# Nanobody mutations against an Imm8 family immunity protein

The target was an Imm8 family immunity protein from the Sinorhizobium/Ensifer group.

Target sequence: MKASYHGYRILDHDKQGAGWQPDDPEDFEFSIDFYAGSGCGADAFAAEVCSPRRFLKKHATSLCSPQGVLIMPSFDLVALNNFLRELCEGTEAQTWDALALKLNATGRWEFAHRT

Starting nanobody, numbered sequentially along the chain: QVQLVESGGGLVQAGGSLRLSCAASGFTDGYTITHWYRQAPGKEREWVAAIDNRGGSTHYADSVKGRFTISRDNAKNTVYLQMNSLKPEDTAVYYCNVLVFDPEGLGIDYWGQGTQVTVSA

Folding the sequences together gives this model.
């Protein structure tokens, strides 16, 4: 089966509304859920979206193993949406749980704790 | 503009049943996910159940699995929450939330005003 992609939601309360943009398109971060399912529903997958400069500011002083981080060179929600669609629709597995675990590498699956 | 109206709340004894409705208007053609949330006095809002607008899978919080059923009537743009075997701990204000995705994939939340459910011992 293949994942279907249904969209994403910006979780940061002050960044939700049509037309929101960061002050600096090369220095930003925000949290999302993206929604994917097996054609009949959608599960949420949590990710952080960062510019490279913001990511380096956060992690410059210690060894880190970031998970669920999307690096976007310049703020572009069209590019974000296209990336998420291609990620989800390019993922295959025999069961939904196996498919969701593959997506979990990019966005933390809301039900990953059940496996 | 999307507007949501919850109804069907009330007072019921433990073991009883209620059916909540969330009627939507101002709808777009886009993909949507409808959630039910609840909030008891002094507690944080908690998620209860979810259903999409394309006849998709239903999802439930563990605390309500087997007792609550979420369903959708697309002709009426209405989502229902059938609540059976009600317990006093189900007492809360129940909120309908609709996540509407625009053509560029961005989701926007809409919230109803809430409907009170009170379950007496």
């Amino acid at each position: 089966m293949k994942a279907s992609y249904h969209g994403y939601r910006i979780l940061d309360h002050d960044k939700q509304g049509a037309g929101w943009q960061p002050d600096d398109p090369e220095d930003f971060e925000f949290s999302i859920d993206f929604y994917a399912g097996s054609g009949c529903g959608a599960d949420a997958f949590a990710a952080e979206v960062c510019s490279p400069r913001r990511f380096l500011k956060k992690h410059a002083t210690s060894l880190c193993s970031p998970q669920g981080v999307l690096i976007m060179p310049s703020f572009d929600l069209v590019a974000l949406n296209n990336f998420l669609r291609e990620l989800c629709e390019g993922t295959e597995a025999q069961t939904w749980d196996a498919l969701a675990l593959k997506l979990n590498a990019t966005g933390r699956w809301e039900f990953a704790h059940r496996t | 503009q999307v507007q949501l109206v919850e109804s069907g709340g009330g007072l019921v004894q433990a073991g009883g049943s209620l059916r909540l409705s969330c009627a939507a208007s101002g709808f777009t053609d886009g993909y949507t996910i409808t959630h039910w949330y609840r909030q008891a006095p002094g507690k944080e809002r908690e998620w209860v159940a979810a259903i999409d607008n394309r006849g998709g899978s239903t999802h439930y919080a563990d605390s309500v699995k087997g007792r609550f059923t979420i369903s959708r009537d697309n002709a009426k743009n209405t989502v229902y929450l059938q609540m059976n075997s009600l317990k006093p701990e189900d007492t809360a204000v129940y909120y309908c939330n609709v996540l509407v995705f625009d053509p560029e994939g961005l989701g926007i939340d809409y919230w109803g005003q809430g409907t009170q459910v009170t379950v007496s011992a």

All structures and binding outcomes were computed, and none was measured.

## Aspartate in place of Gly107

Aspartate in place of the nanobody's Gly107, in CDR3, was predicted to weaken binding greatly. The glycine had formed a backbone-to-backbone hydrogen bond with Tyr8 on a target strand, whereas the mutant could not be placed reliably. This close approach may leave little room for a side chain. The starting sequence remained the template for further mutation.

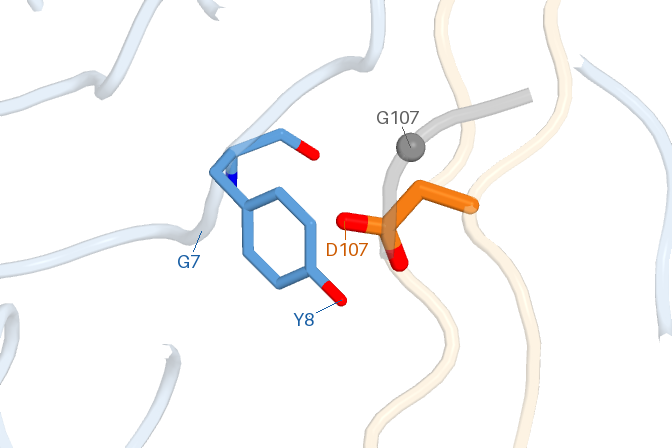
Aspartate in place of Gly107 near target Gly7 and Tyr8, with the old side chain gray, the new one orange and target residues blue. The close-ups each come from a single predicted structure, whose polar contacts are dashed; the description keeps to bonds found in a majority of the models.

## Tyrosine in place of Gly56

Predicted binding was essentially unchanged by tyrosine in place of Gly56, in CDR2. The glycine had only grazed target Cys40, and the ring found no consistent partner, suggesting that this position lay outside the working interface. The template was kept.

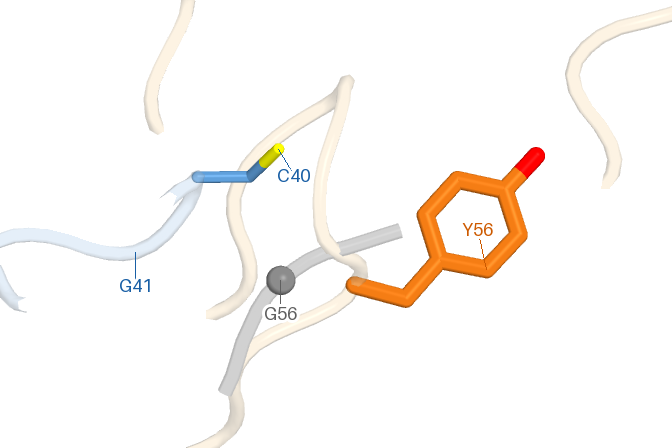
Tyrosine in place of Gly56, with target Cys40 and Gly41.

## Arginine in place of Tyr31

In CDR1, arginine in place of Tyr31 was predicted to weaken binding. Both residues rested against target His6, and the nanobody's Ser57 gained contact with target Gly41, so no lost contact explained the result. A rigid aromatic ring may suit the histidine better than a flexible, charged chain. Tyr31 was retained.

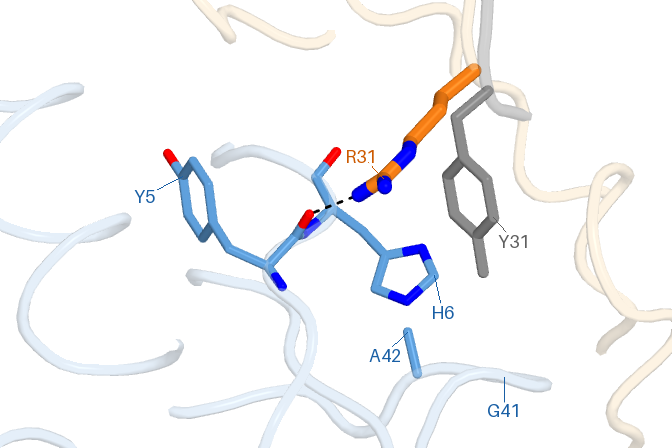
Arginine in place of Tyr31, with target Tyr5, His6, Gly41 and Ala42.

## Glutamine in place of Asp52 and glutamate in place of Asp109

Glutamine in place of Asp52 (CDR2) and glutamate in place of Asp109 (CDR3) were together predicted to weaken binding sharply. Asp52 had brushed target Cys40 and Gly41, while Asp109 had lain against target Arg9 and formed a salt bridge with it. The new design had no dependable binding mode. Either longer side chain might have fitted poorly, and neither was adopted.

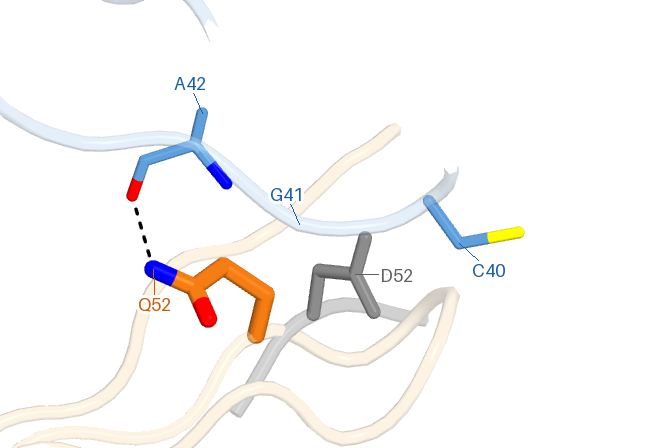
Glutamine in place of Asp52, with target Cys40, Gly41 and Ala42.

## Proline in place of Asp52 and glycine in place of Leu106

A large loss of binding was predicted for proline in place of Asp52 combined with glycine in place of Leu106, in CDR3. The leucine had nestled against target Tyr8 and Ile10, and the mutant's position was uncertain. Glycine may have removed needed hydrophobic contact, or proline may have distorted CDR2. The template was unchanged.

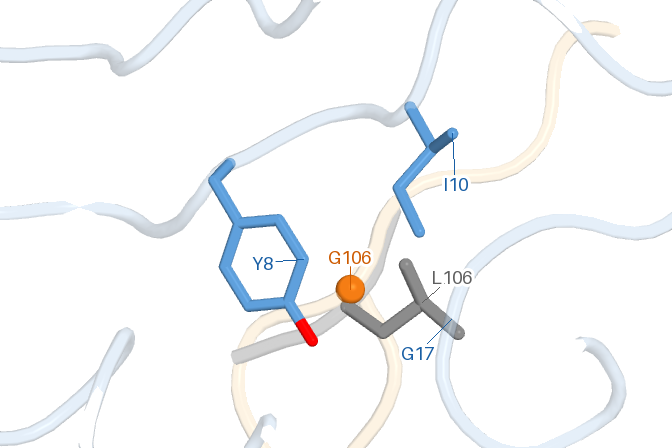
Glycine in place of Leu106, with target Tyr8, Ile10 and Gly17.

## Tryptophan in place of Leu106

Tryptophan in place of Leu106 was predicted to weaken binding severely, and no reliable complex emerged. The indole was probably too bulky for the space leucine had filled beside target Tyr8 and Ile10, despite also being hydrophobic. Leu106 stayed.

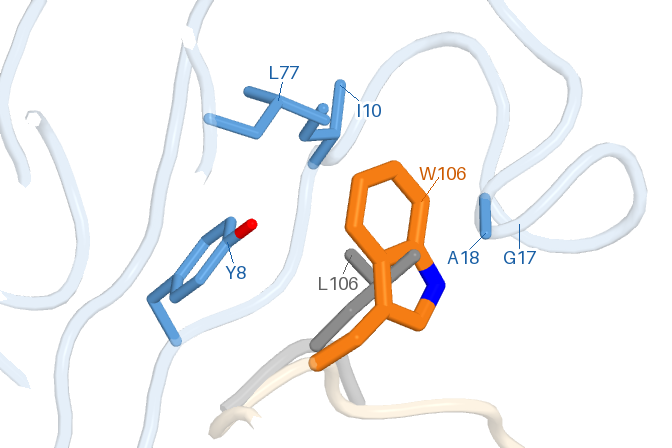
Tryptophan in place of Leu106, with target Tyr8, Ile10, Gly17, Ala18 and Leu77.

## Threonine in place of Asp52

Threonine in place of Asp52 was predicted to strengthen binding. It kept the light contact with target Cys40 and Gly41 and also reached Ala42, while the nanobody's Arg54 settled against Cys40. A compact, neutral residue may suit this uncharged stretch of loop better than a carboxylate, which is costly to shield from water. This design became the template.

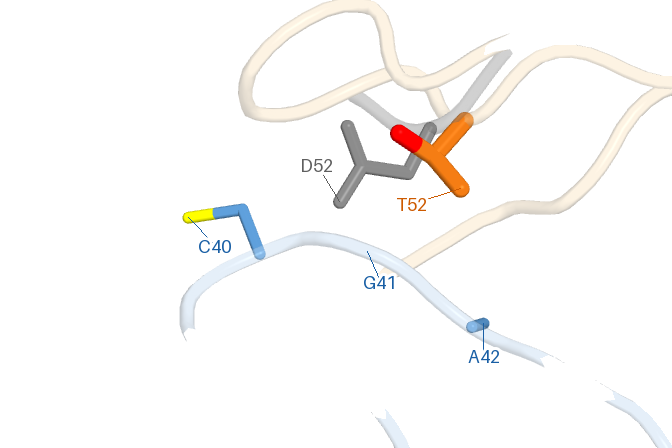
Threonine in place of Asp52, with target Cys40, Gly41 and Ala42.

## Phenylalanine in place of Tyr31 and threonine in place of Ser57

Stronger binding was predicted with phenylalanine in place of Tyr31 and threonine in place of Ser57, in CDR2. In the template, Tyr31 had contacted target His6 and Ala42 and hydrogen-bonded to the Cys40 backbone. Phe31 lost that bond but lay against all three residues, and the nanobody's Thr52 bonded to the Cys40 backbone instead. Thr57 rested on target Gly41, which serine had only skimmed. This design alone could not apportion the gain, and both mutations were carried forward.

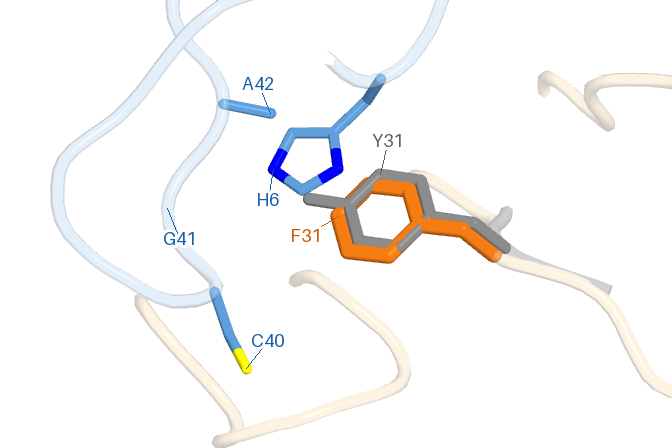
Phenylalanine in place of Tyr31, with target His6, Cys40, Gly41 and Ala42.

## Tyrosine in place of Phe31

Restoring tyrosine in place of Phe31 left predicted binding about the same. The ring kept its contacts with target His6, Cys40 and Ala42, and the hydrogen bond to the Cys40 backbone passed from Thr52 back to Tyr31. The two rings thus appeared interchangeable, which pointed to Thr57 as the likelier source of the preceding gain. The template kept Phe31.

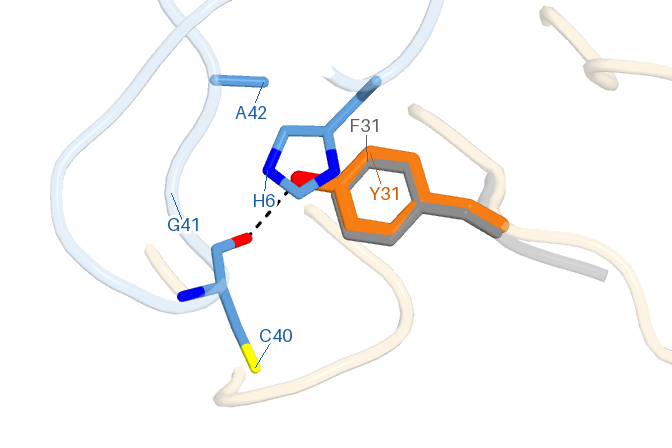
Tyrosine in place of Phe31, with target His6, Cys40, Gly41 and Ala42.

## Asparagine in place of Gly105

Asparagine in place of Gly105, in CDR3, was predicted to weaken binding substantially. Like Gly107, this glycine had paired its backbone with that of target Tyr8, and the mutant lacked a credible placement. The pairing may depend on glycine's small size or conformational freedom. The mutation was dropped.

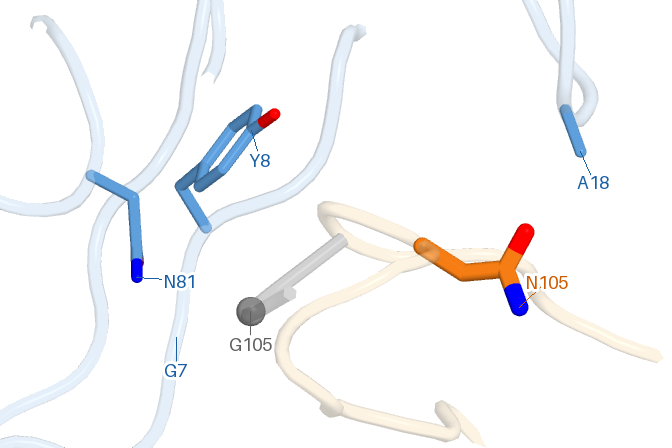
Asparagine in place of Gly105, with target Gly7, Tyr8, Ala18 and Asn81.

## Aspartate in place of Gly107 on the updated template

Aspartate in place of Gly107 was again predicted to weaken binding greatly. No trustworthy complex replaced the one in which glycine bonded to target Tyr8, so the gains elsewhere apparently could not compensate. Gly107 was retained.

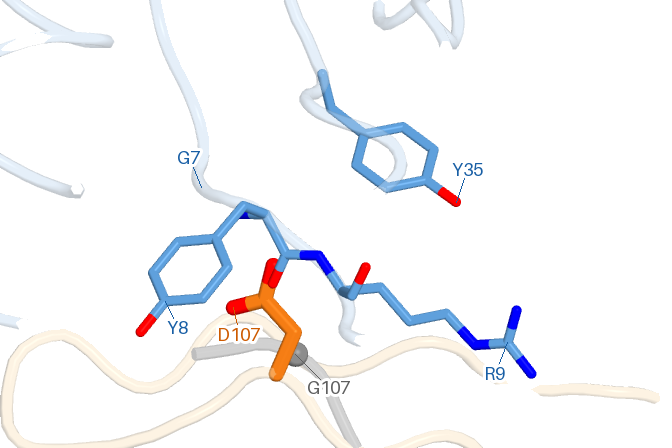
Aspartate in place of Gly107, with target Gly7, Tyr8, Arg9 and Tyr35.

## Leucine in place of Gly107

With leucine in place of Gly107, predicted binding was far weaker and the nanobody's orientation was unresolved. Since acidic and hydrophobic residues fared alike, the obstacle to pairing with target Tyr8 was probably crowding or backbone geometry rather than charge. The template stood.

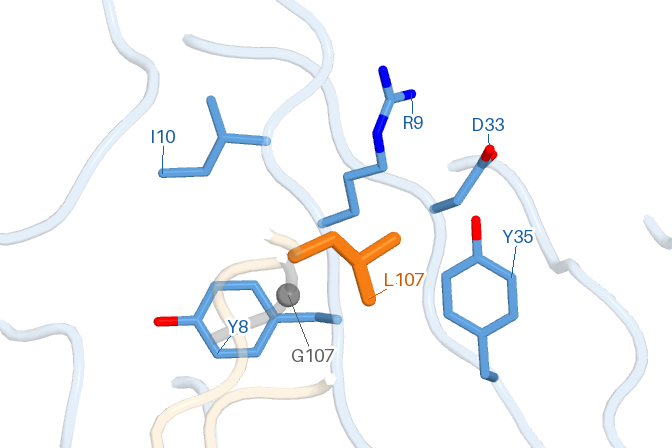
Leucine in place of Gly107, with target Tyr8, Arg9, Ile10, Asp33 and Tyr35.

## Lysine in place of His59

Lysine in place of His59, in CDR2, was predicted to strengthen binding. Histidine had hydrogen-bonded to target Asp43 and contacted Phe111. Lysine gave up that bond, but bonded to the target's Ala42 backbone, lay along Glu110 and Phe111, and formed a salt bridge with Glu110. Its reach and positive charge probably suited this acidic patch, outweighing a lost contact between the nanobody's Thr52 and target Gly41. This design became the template.

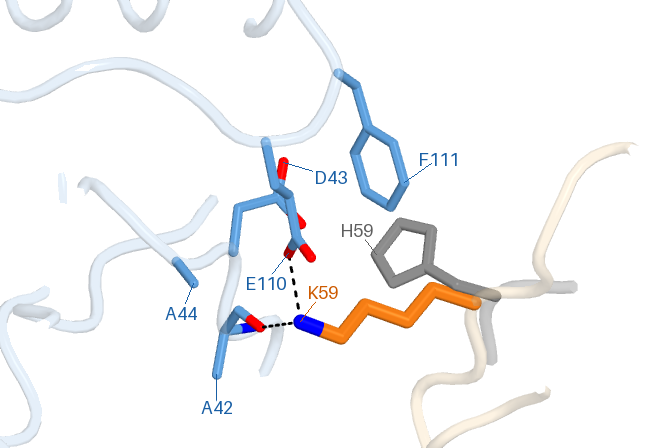
Lysine in place of His59, with target Ala42, Asp43, Ala44, Glu110 and Phe111.

## Arginine in place of Gly105

Binding was predicted to weaken drastically with arginine in place of Gly105. The glycine's backbone bond to target Tyr8 gave way to an uncertain complex, as with asparagine, consistent with a position intolerant of side chains. Gly105 stayed.

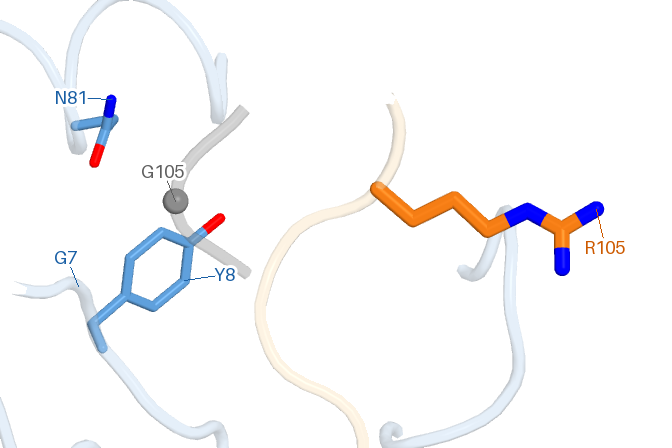
Arginine in place of Gly105, with target Gly7, Tyr8 and Asn81.

## Threonine in place of Gly55 and aspartate in place of Gly105

Threonine in place of Gly55 (CDR2), together with aspartate in place of Gly105, was predicted to weaken binding. The nanobody adopted a different orientation. Gly55 had scarcely reached target Cys40, whereas Thr55 hydrogen-bonded to target Asp33 and Arg108 and contacted Ala44, Phe45, Ala46 and Glu110. Asp105 made a backbone hydrogen bond with target Arg9 rather than Tyr8. The new contacts apparently did not make up for the original arrangement, although the mutations' effects could not be separated. Neither was kept.

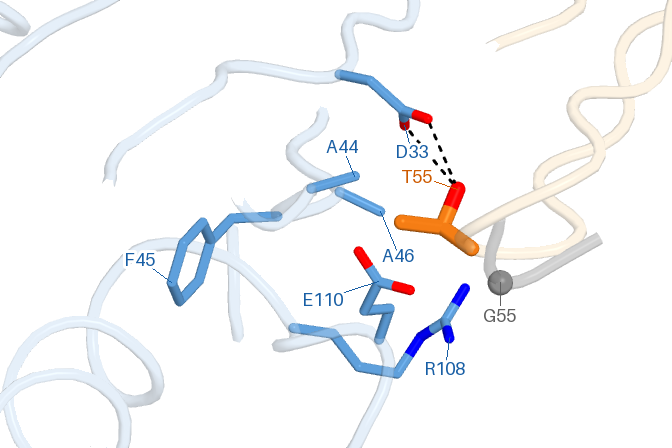
Threonine in place of Gly55, with target Asp33, Ala44, Phe45, Ala46, Arg108 and Glu110.

## Tyrosine in place of Phe31 and aspartate in place of Glu104

Tyrosine in place of Phe31 and aspartate in place of Glu104 (CDR3) made little difference to predicted binding. Tyr31 preserved the ring contacts and added its bond to the target's Cys40 backbone. Asp104 kept glutamate's backbone hydrogen bond with Asn81 on a target helix, so side-chain length seemed unimportant there. The template was retained.

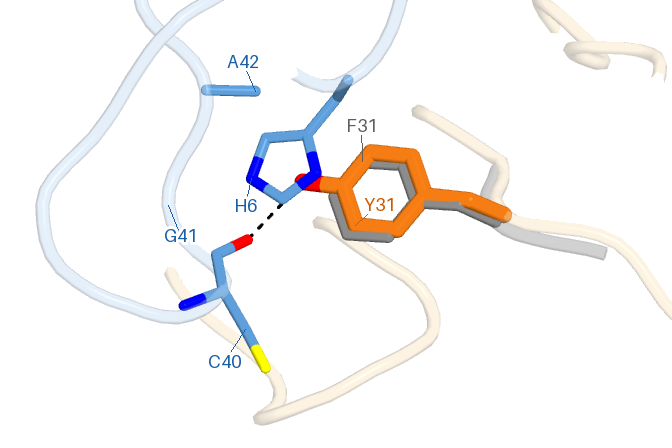
Tyrosine in place of Phe31, with target His6, Cys40, Gly41 and Ala42.

## Lysine in place of Leu99

Lysine in place of Leu99, in CDR3, was predicted to weaken binding. Leucine had sat against target Arg9 and Tyr35, whereas lysine only grazed Arg9 in a reoriented complex. Lost hydrophobic contact and repulsion from the arginine were plausible causes. Leu99 was kept.

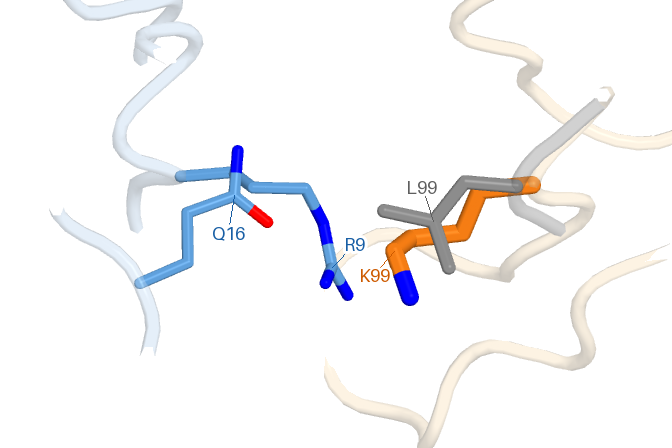
Lysine in place of Leu99, with target Arg9 and Gln16.

## Final design and preferences of the target

The best design carried Phe31, Thr52, Thr57 and Lys59. It was predicted to bind far more strongly than the starting nanobody, through a confidently modelled interface.

Final sequence: QVQLVESGGGLVQAGGSLRLSCAASGFTDGFTITHWYRQAPGKEREWVAAITNRGGTTKYADSVKGRFTISRDNAKNTVYLQMNSLKPEDTAVYYCNVLVFDPEGLGIDYWGQGTQVTVSA

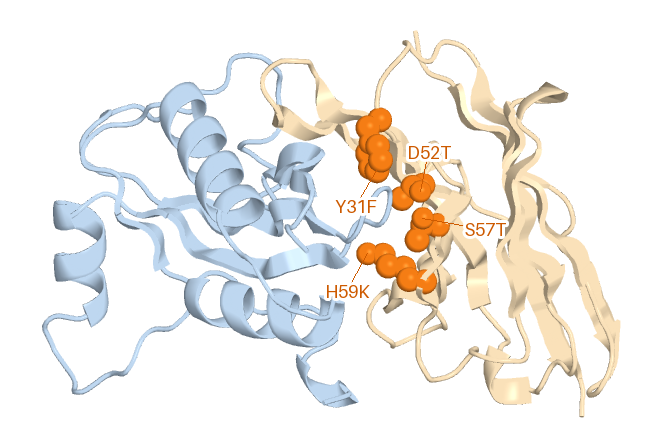
The final complex, with the target pale blue, the nanobody pale orange and side chains differing from the start as orange spheres.

The predictions favored preserving CDR3 along the target strand from His6 to Ile10. On the nanobody, this meant glycines at 105 and 107 for backbone pairing with target Tyr8, leucines at 99 and 106 for hydrophobic contact, and probably Asp109 opposite target Arg9. Phe101, never mutated, also covered this strand and target Tyr35.

Around the target loop from Cys40 to Ala42, the predictions favored an aromatic ring at nanobody position 31 and compact, neutral threonines at 52 and 57. Lysine at 59 complemented target Glu110 and Phe111, and the untested framework residue Asp62 formed a salt bridge with target Arg114. The changes to avoid were side chains at 105 or 107, excess bulk at 106, and positive charge at 31 or 99.